Client: The target is dephospho-CoA kinase from Hahella chejuensis: MNQIPQHKSLVIGLTGGIASGKSAAAAKFVELDIPCIDADQVARDVVEPGEPALQHIAEHFGSALITPNGVLDRAALRKLVFNDPEQKKWLESLLHPLINQRIRDWLGACKTPYCILASPLLLETRQRELVDRILVIDVPESVQIARAMARDQNSEDLVRRIIATQSGREYKRQHADDIILNDKDLAHLYHEVAKLHEYYLELAQHDR

The starting minibinder is: REYKIEIRKVDYSASQISQALDDVINERILSTILDEEDDEDDSPLHAVIREDHEDGSITVYYIYRYR

Computed backbone of the complex, before any changes:
């Protein structure tokens, strides 16, 4: 019998710009029992004690990069790749495929109607190729500045200059399939997430 | 707490878009892994902004925030 590989779960890419609240949105999806993989967390995971990448790093740079507790000495590794483009490329070439493969394996193993890949740089990288539908958590510039100032205590002028390169916000909006405007309180964000949750459940059923 | 902001601008021709996508993810990976503080809000690569141009080229701004 011919078995077409079944795409078992609809994959929603969740992204947003600075101070958008995408982490809070992700947490609400998880509360609704939707699996979520975070691209930054995967990057941290692949160099945890016991991971194959640590063995390769030790073989390439020396075993001194692994502390007695089996933990990567991140400061030492940074010094080795700082201003050494060849070693930086070596490290990137090791880690990028491992991270990408772990994300793809996790997504392929999901058995829920849908699952989420959360990535702040989803649309700026090849990670968009891993998802079926893009959800952007959007926030007005004035709200982004206010939230960033409350968290980071950066000067308002510097934060405004970063956020005023609005190409990033417009780019994300143009490439989104769905947008939640997070310009109110947390309860509003959670309400919008719950609405999309029901929509994604129905969408996943029709694609089966 | 005072932070230093560094902005790096890179222009990519239309033929270099595939390299640009790899550069962005690699920079995020390294920023995440080499940062001694694991707080997502304190990531040294704070933001990436992509601007597409009519000729098919792009400009990428890497915005770093250091303690």
């Amino acid at each position: 019998m011919n078995q077409i590989p079944q795409h078992k779960s609809l994959v929603i890419g969740l992204t947003g710009g600075i101070a958008s609240g995408k982490s809070a949105a992700a947490a609400k999806f998880v509360e609704l029992d939707i699996p979520c993989i975070d691209a930054d967390q995967v990057a941290r995971d692949v160099v945890e004690p016991g991971e194959p990448a640590l063995q390769h790093i030790a073989e390439h740079f020396g075993s001194a990069l692994i502390t007695p507790n089996g933990v990567l000495d991140r400061a030492a590794l940074r010094k080795l790749v700082f201003n050494d483009p060849e070693q930086k490329k070596w490290l990137e070439s090791l880690l990028h495929p491992l991270i990408n493969q772990r994300i793809r394996d996790w997504l392929g193993a999901c058995k829920t109607p849908y699952c989420i890949l959360a990535s702040p740089l989803l649309l700026e990288t090849r990670q968009r190729e891993l998802v079926d539908r893009i959800l952007v958590i959007d926030v007005p510039e004035s709200v982004q500045i206010a939230r960033a100032m409350a968290r980071d205590q950066n000067s308002e002028d510097l934060v405004r200059r970063i956020i005023a390169t609005q190409s990033g916000r417009e780019y994300k909006r143009q490439h989104a399939d769905d947008i939640i405007l997070n310009d109110k309180d947390l309860a509003h964000l959670y309400h919008e997430v719950a609405k999309l949750h029901e929509y994604y459940l129905e969408l996943a059923q029709h694609d089966r | 707490r005072e932070y230093k902001i560094e902005i790096r601008k890179v222009d990519y021709s239309a033929s270099q878009i595939s390299q640009a996508l790899d550069d962005v993810i690699n920079e995020r990976i390294l920023s995440t892994i080499l940062d001694e503080e694991d707080d997502e809000d304190d990531s040294p690569l704070h933001a990436v902004i992509r601007e597409d141009h009519e000729d098919g080229s792009i400009t990428v701004y890497y915005i770093y925030r250091y303690r």

What does the site look like?

Consultant: The binder's helix lies against target V47, L95, H96 and T125, with target R78 near one end and R126 near the other. Its strands reach target I18, I162 and Y171. All structures and effects here are computed predictions, unconfirmed by experiment. Each step is compared with the reference, the best design so far.

Client: Would the substitution D35V leave the binder gripping any differently from the start?

Consultant: No, essentially no differently, as predicted. This loop aspartate only grazes target R74 and R78. Valine gains a backbone hydrogen bond to R74 without evident benefit, so the start remains the reference.

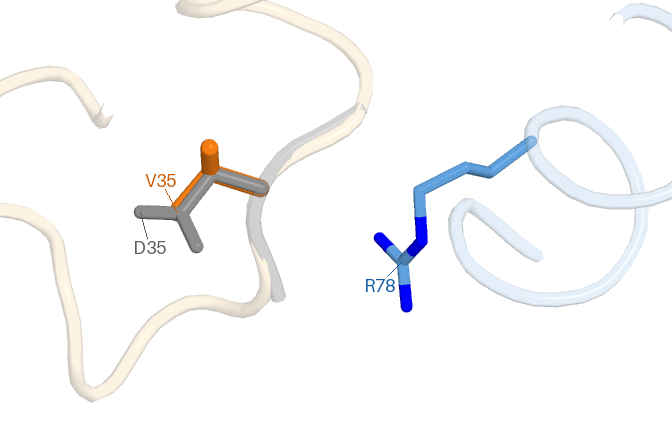
D35V near target R78, with the old side chain gray, the new one orange and target residues blue. Throughout, dashed lines are the polar contacts of just the one model drawn; the text follows the consensus of the predictions, so the two can differ.

Client: Characterise the effect of L21E.

Consultant: Favourable: predicted binding improves slightly. The helix leucine rests against target T125 and R126. Glutamate keeps the T125 contact and forms a salt bridge with target R128, so an acid probably suits this basic patch. This becomes the reference.

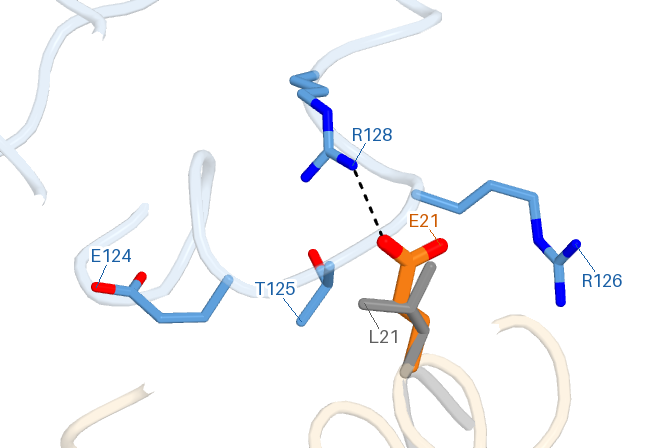
L21E with target E124, T125, R126 and R128.

Client: Is the variant with S18D, V24I, I33V and H46Y predicted to bind more strongly?

Consultant: Yes, slightly, and all four carry forward. On the helix, D18 turns serine's hydrogen bond with target R126 into a salt bridge. I24 still meets target L121 and T125, and V33 still meets target A43, V47 and L95. On the second strand, Y46 stays against target I18. The charge pair may help, but no substitution is isolated.

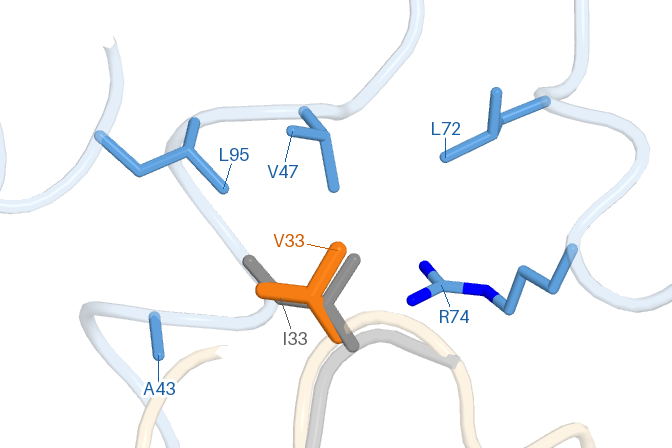
I33V with target A43, V47, R74 and L95.

Client: Does combining E21F, I25E, V33I and R50E leave affinity intact?

Consultant: No, predicted affinity drops sharply, and the reference stands. F21 loses the hydrogen bond to target R126's backbone. Helix residue E25 hydrogen-bonds to target H96 but puts charge in a formerly nonpolar position, while I33 keeps valine's partners. On the second strand, E50 gives up arginine's hydrogen bonds to target E124 and Y171. Several of these changes could contribute.

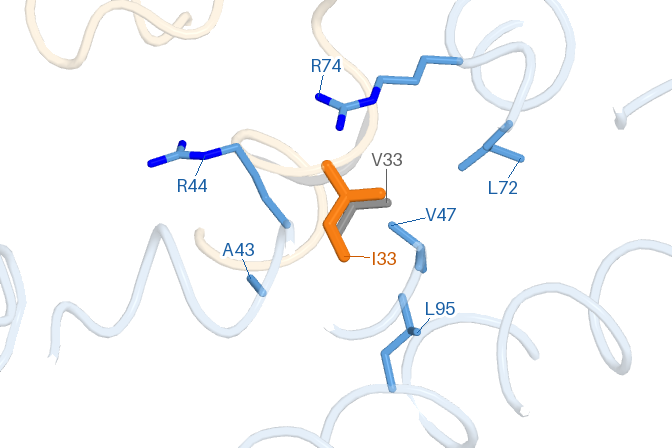
V33I with target A43, V47, R74 and L95.

Client: In which direction do T32V, L34I, R50H and R65Y together push binding?

Consultant: Downward, in the prediction, so none is kept. On the helix, V32 still touches target D40, A43 and R44, and I34 still touches target L77 and R78. H50 lies against target E124 and Y171 without arginine's hydrogen bonds, and Y65, on the third strand, loses a salt bridge to target D152. Removing the arginines is a plausible cause, though unproven.

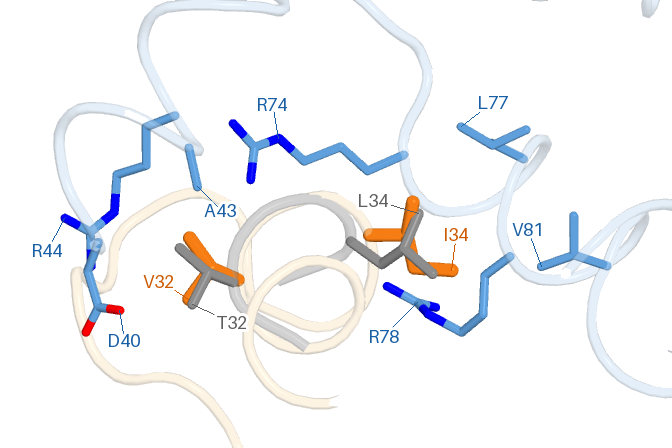
L34I and T32V with target D40, R44, L77 and R78.

Client: Does D35N reduce how well the binder holds on?

Consultant: No, the modelled hold is about the same, and the reference stays. Aspartate skims target R74 and R78, and asparagine skims only R74. As with valine, removing this loop charge seems to matter little.

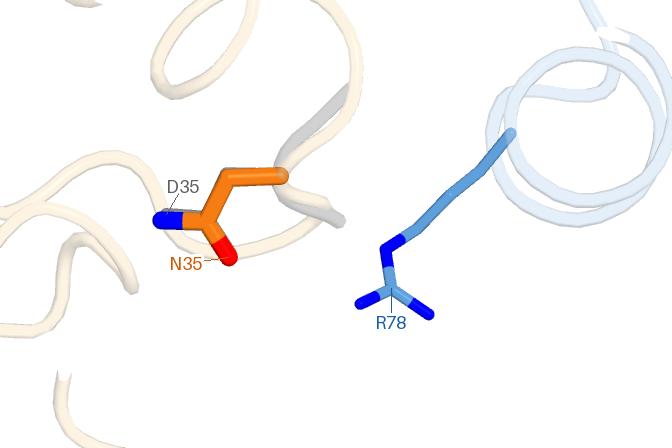
D35N near target R78.

Client: Would D42A make the binder bind any differently?

Consultant: No, essentially no difference is predicted. The loop aspartate has no stable partner, whereas alanine touches target R78, apparently to little effect. The reference is unchanged.

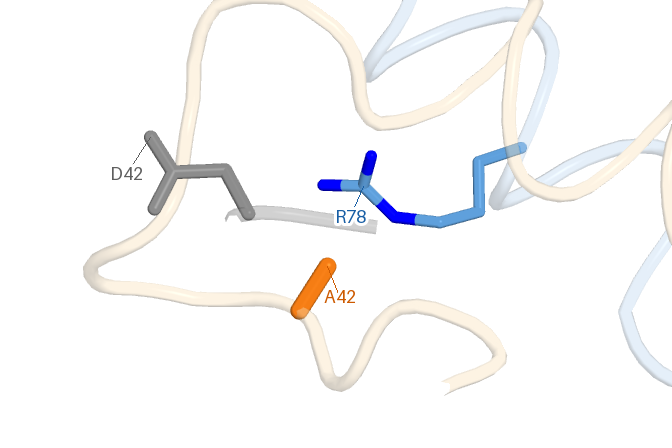
D42A near target R78, with the old binder overlaid on the new pose.

Client: Characterise the effect of D38H.

Consultant: Neutral: computed binding is essentially unaltered, and it is not adopted. This loop residue trades a salt bridge with target R44 for a hydrogen bond and stays against it, which may be compensation enough.

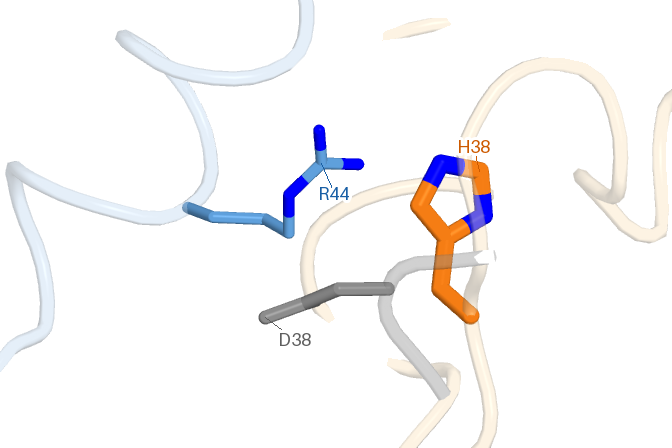
D38H beside target R44.

Client: Is the S43R variant predicted to bind more strongly?

Consultant: Yes, slightly, making it the reference. Neither side chain has a lasting target contact from this loop position, so direct contacts do not explain the gain. Nearby, binder D39 acquires a salt bridge with target R78, perhaps through a loop shift.

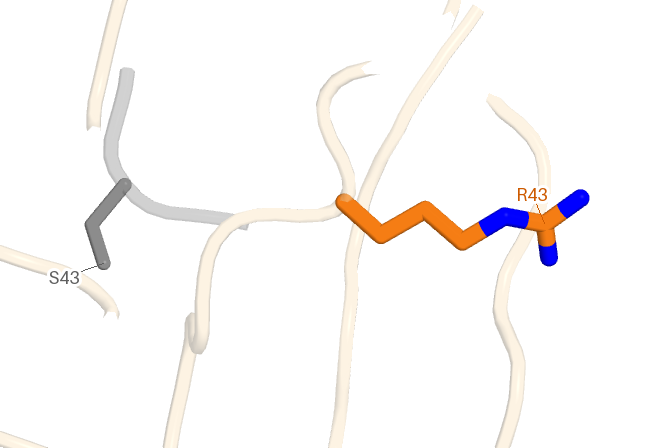
S43R, with the old binder overlaid on the new pose and no target residue close enough to draw.

Client: Does I25S leave affinity intact?

Consultant: Yes, predicted affinity is about intact. Isoleucine lies against target H96, T125 and Q127. Serine keeps T125 and hydrogen-bonds to H96, possibly offsetting the lost bulk. The reference retains I25.

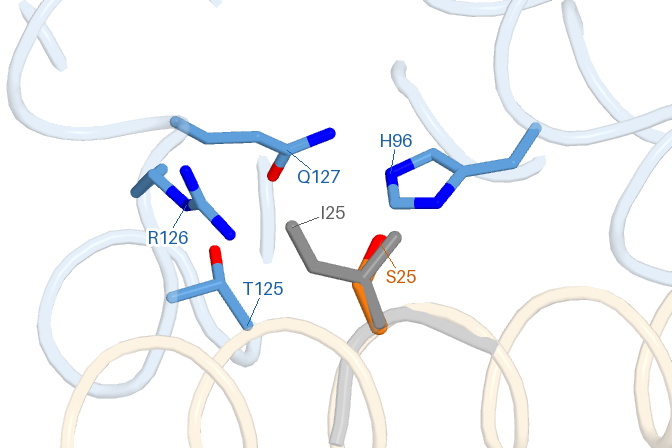
I25S with target H96, T125, R126 and Q127.

Client: In which direction do E21D, I25F, T32I and V33I push binding?

Consultant: Nowhere; predicted binding stays roughly put, as does the reference. Along the helix, D21 keeps the salt bridge to target R128 but loses the hydrogen bond to target R126's backbone. F25 additionally reaches target I99, while I32 and I33 keep their predecessors' partners. Gains and losses may cancel, or all be small.

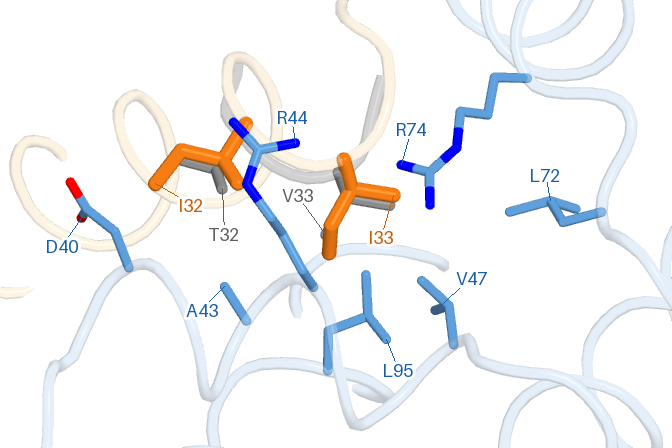
V33I and T32I with target D40, A43, R44, V47 and L95.

Client: Does D42A, on the current reference, reduce the hold?

Consultant: No, the modelled hold becomes firmer, and this is the new reference. With R43 present, binder D42 forms a salt bridge with target R78. Alanine scarcely reaches that arginine, which releases binder D39 and instead takes a salt bridge from binder D35 and a backbone hydrogen bond from binder D41. Binder L34 also gains contact with target L91. Since D42A is neutral in the earlier step, its benefit seems to depend on the surrounding loop.

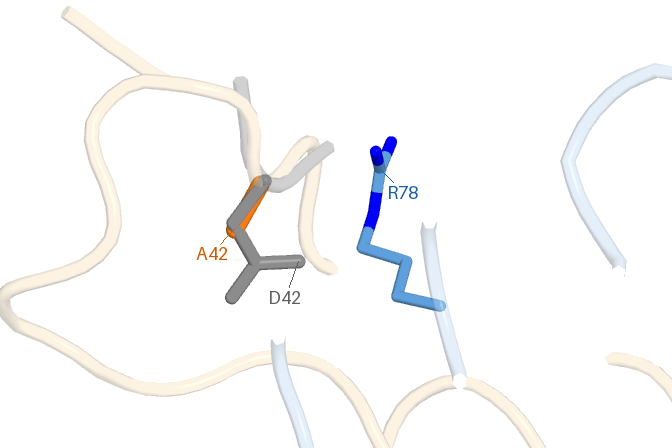
D42A near target R78.

Client: Would R28L leave binding any different?

Consultant: No, it is expected to be much the same. The helix arginine pairs with target D40 and leans on target L121. Leucine loses the salt bridge but touches target P120 as well as L121, apparently an even trade. R28 stays.

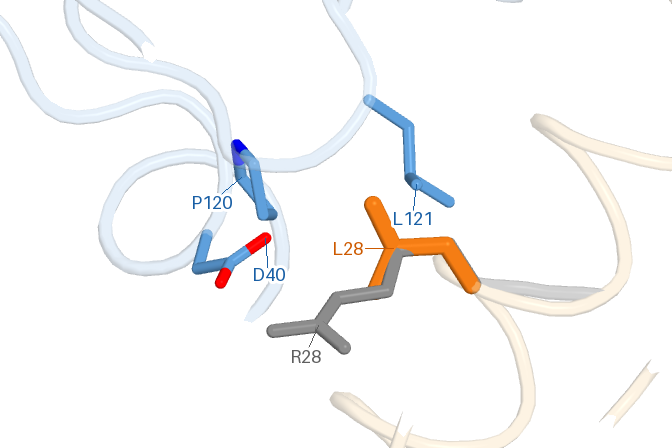
R28L with target D40, P120 and L121.

Client: Characterise the effect of E51D.

Consultant: Neutral: predicted binding hardly changes, so E51 stays. On the second strand, glutamate hydrogen-bonds to target S167, while the shorter aspartate merely touches it. That bond seems dispensable, or new contacts elsewhere compensate.

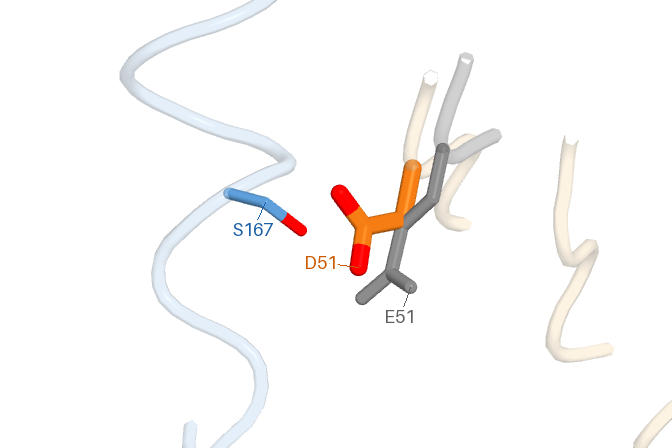
E51D beside target S167.

Client: Is the E21D variant predicted to bind more strongly?

Consultant: No, it is predicted to bind slightly more weakly, so E21 stays. Glutamate spans target R128's charge and R126's backbone. Aspartate pairs with R126 instead, and binder D18 loses its own salt bridge there. Aspartate can reach R128 in the earlier combination, so glutamate's length is probably only a modest advantage.

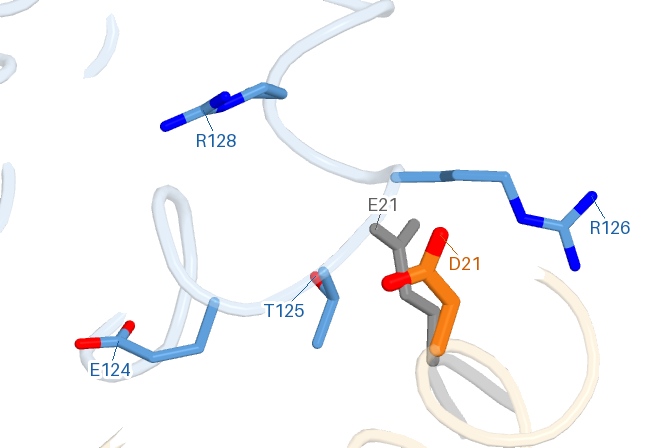
E21D with target E124, T125, R126 and R128.

Client: Which design is best overall?

Consultant: The reference from the second D42A step: REYKIEIRKVDYSASQIDQAEDDIINERILSTVLDEEDDEDARPLYAVIREDHEDGSITVYYIYRYR

It carries S18D, L21E, V24I, I33V, D42A, S43R and H46Y. Its predicted binding is far better than the start's, and the interface is confidently modelled.

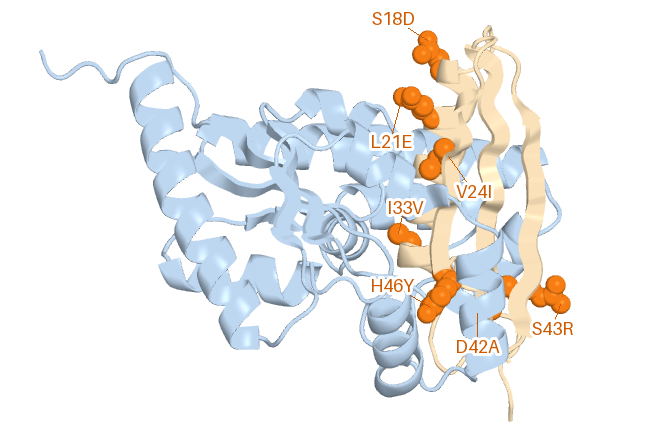
The final complex, with the target pale blue, the binder pale orange and side chains that differ from the start as orange spheres.

Client: What does this target want from a binder?

Consultant: The predictions favour a helix with acids at 18, 21 and 22 facing target R126 and R128, preferably glutamate at 21. Nonpolar binder residues at 24, 29, 30, 33 and 34 cover target V47, L77, L91, L95 and L121, although 22, 29 and 30 are never varied. Binder positions 25, 28, 35, 38 and 51 tolerate the single substitutions tried. In the loop near target R78, alanine at 42 is favoured alongside arginine at 43.

On the strands, the predictions favour keeping binder R50 against target E124 and Y171, and R65 near target D152. Avoid replacing those hydrogen-bonding arginines, bearing in mind that the evidence for both comes only from combined substitutions.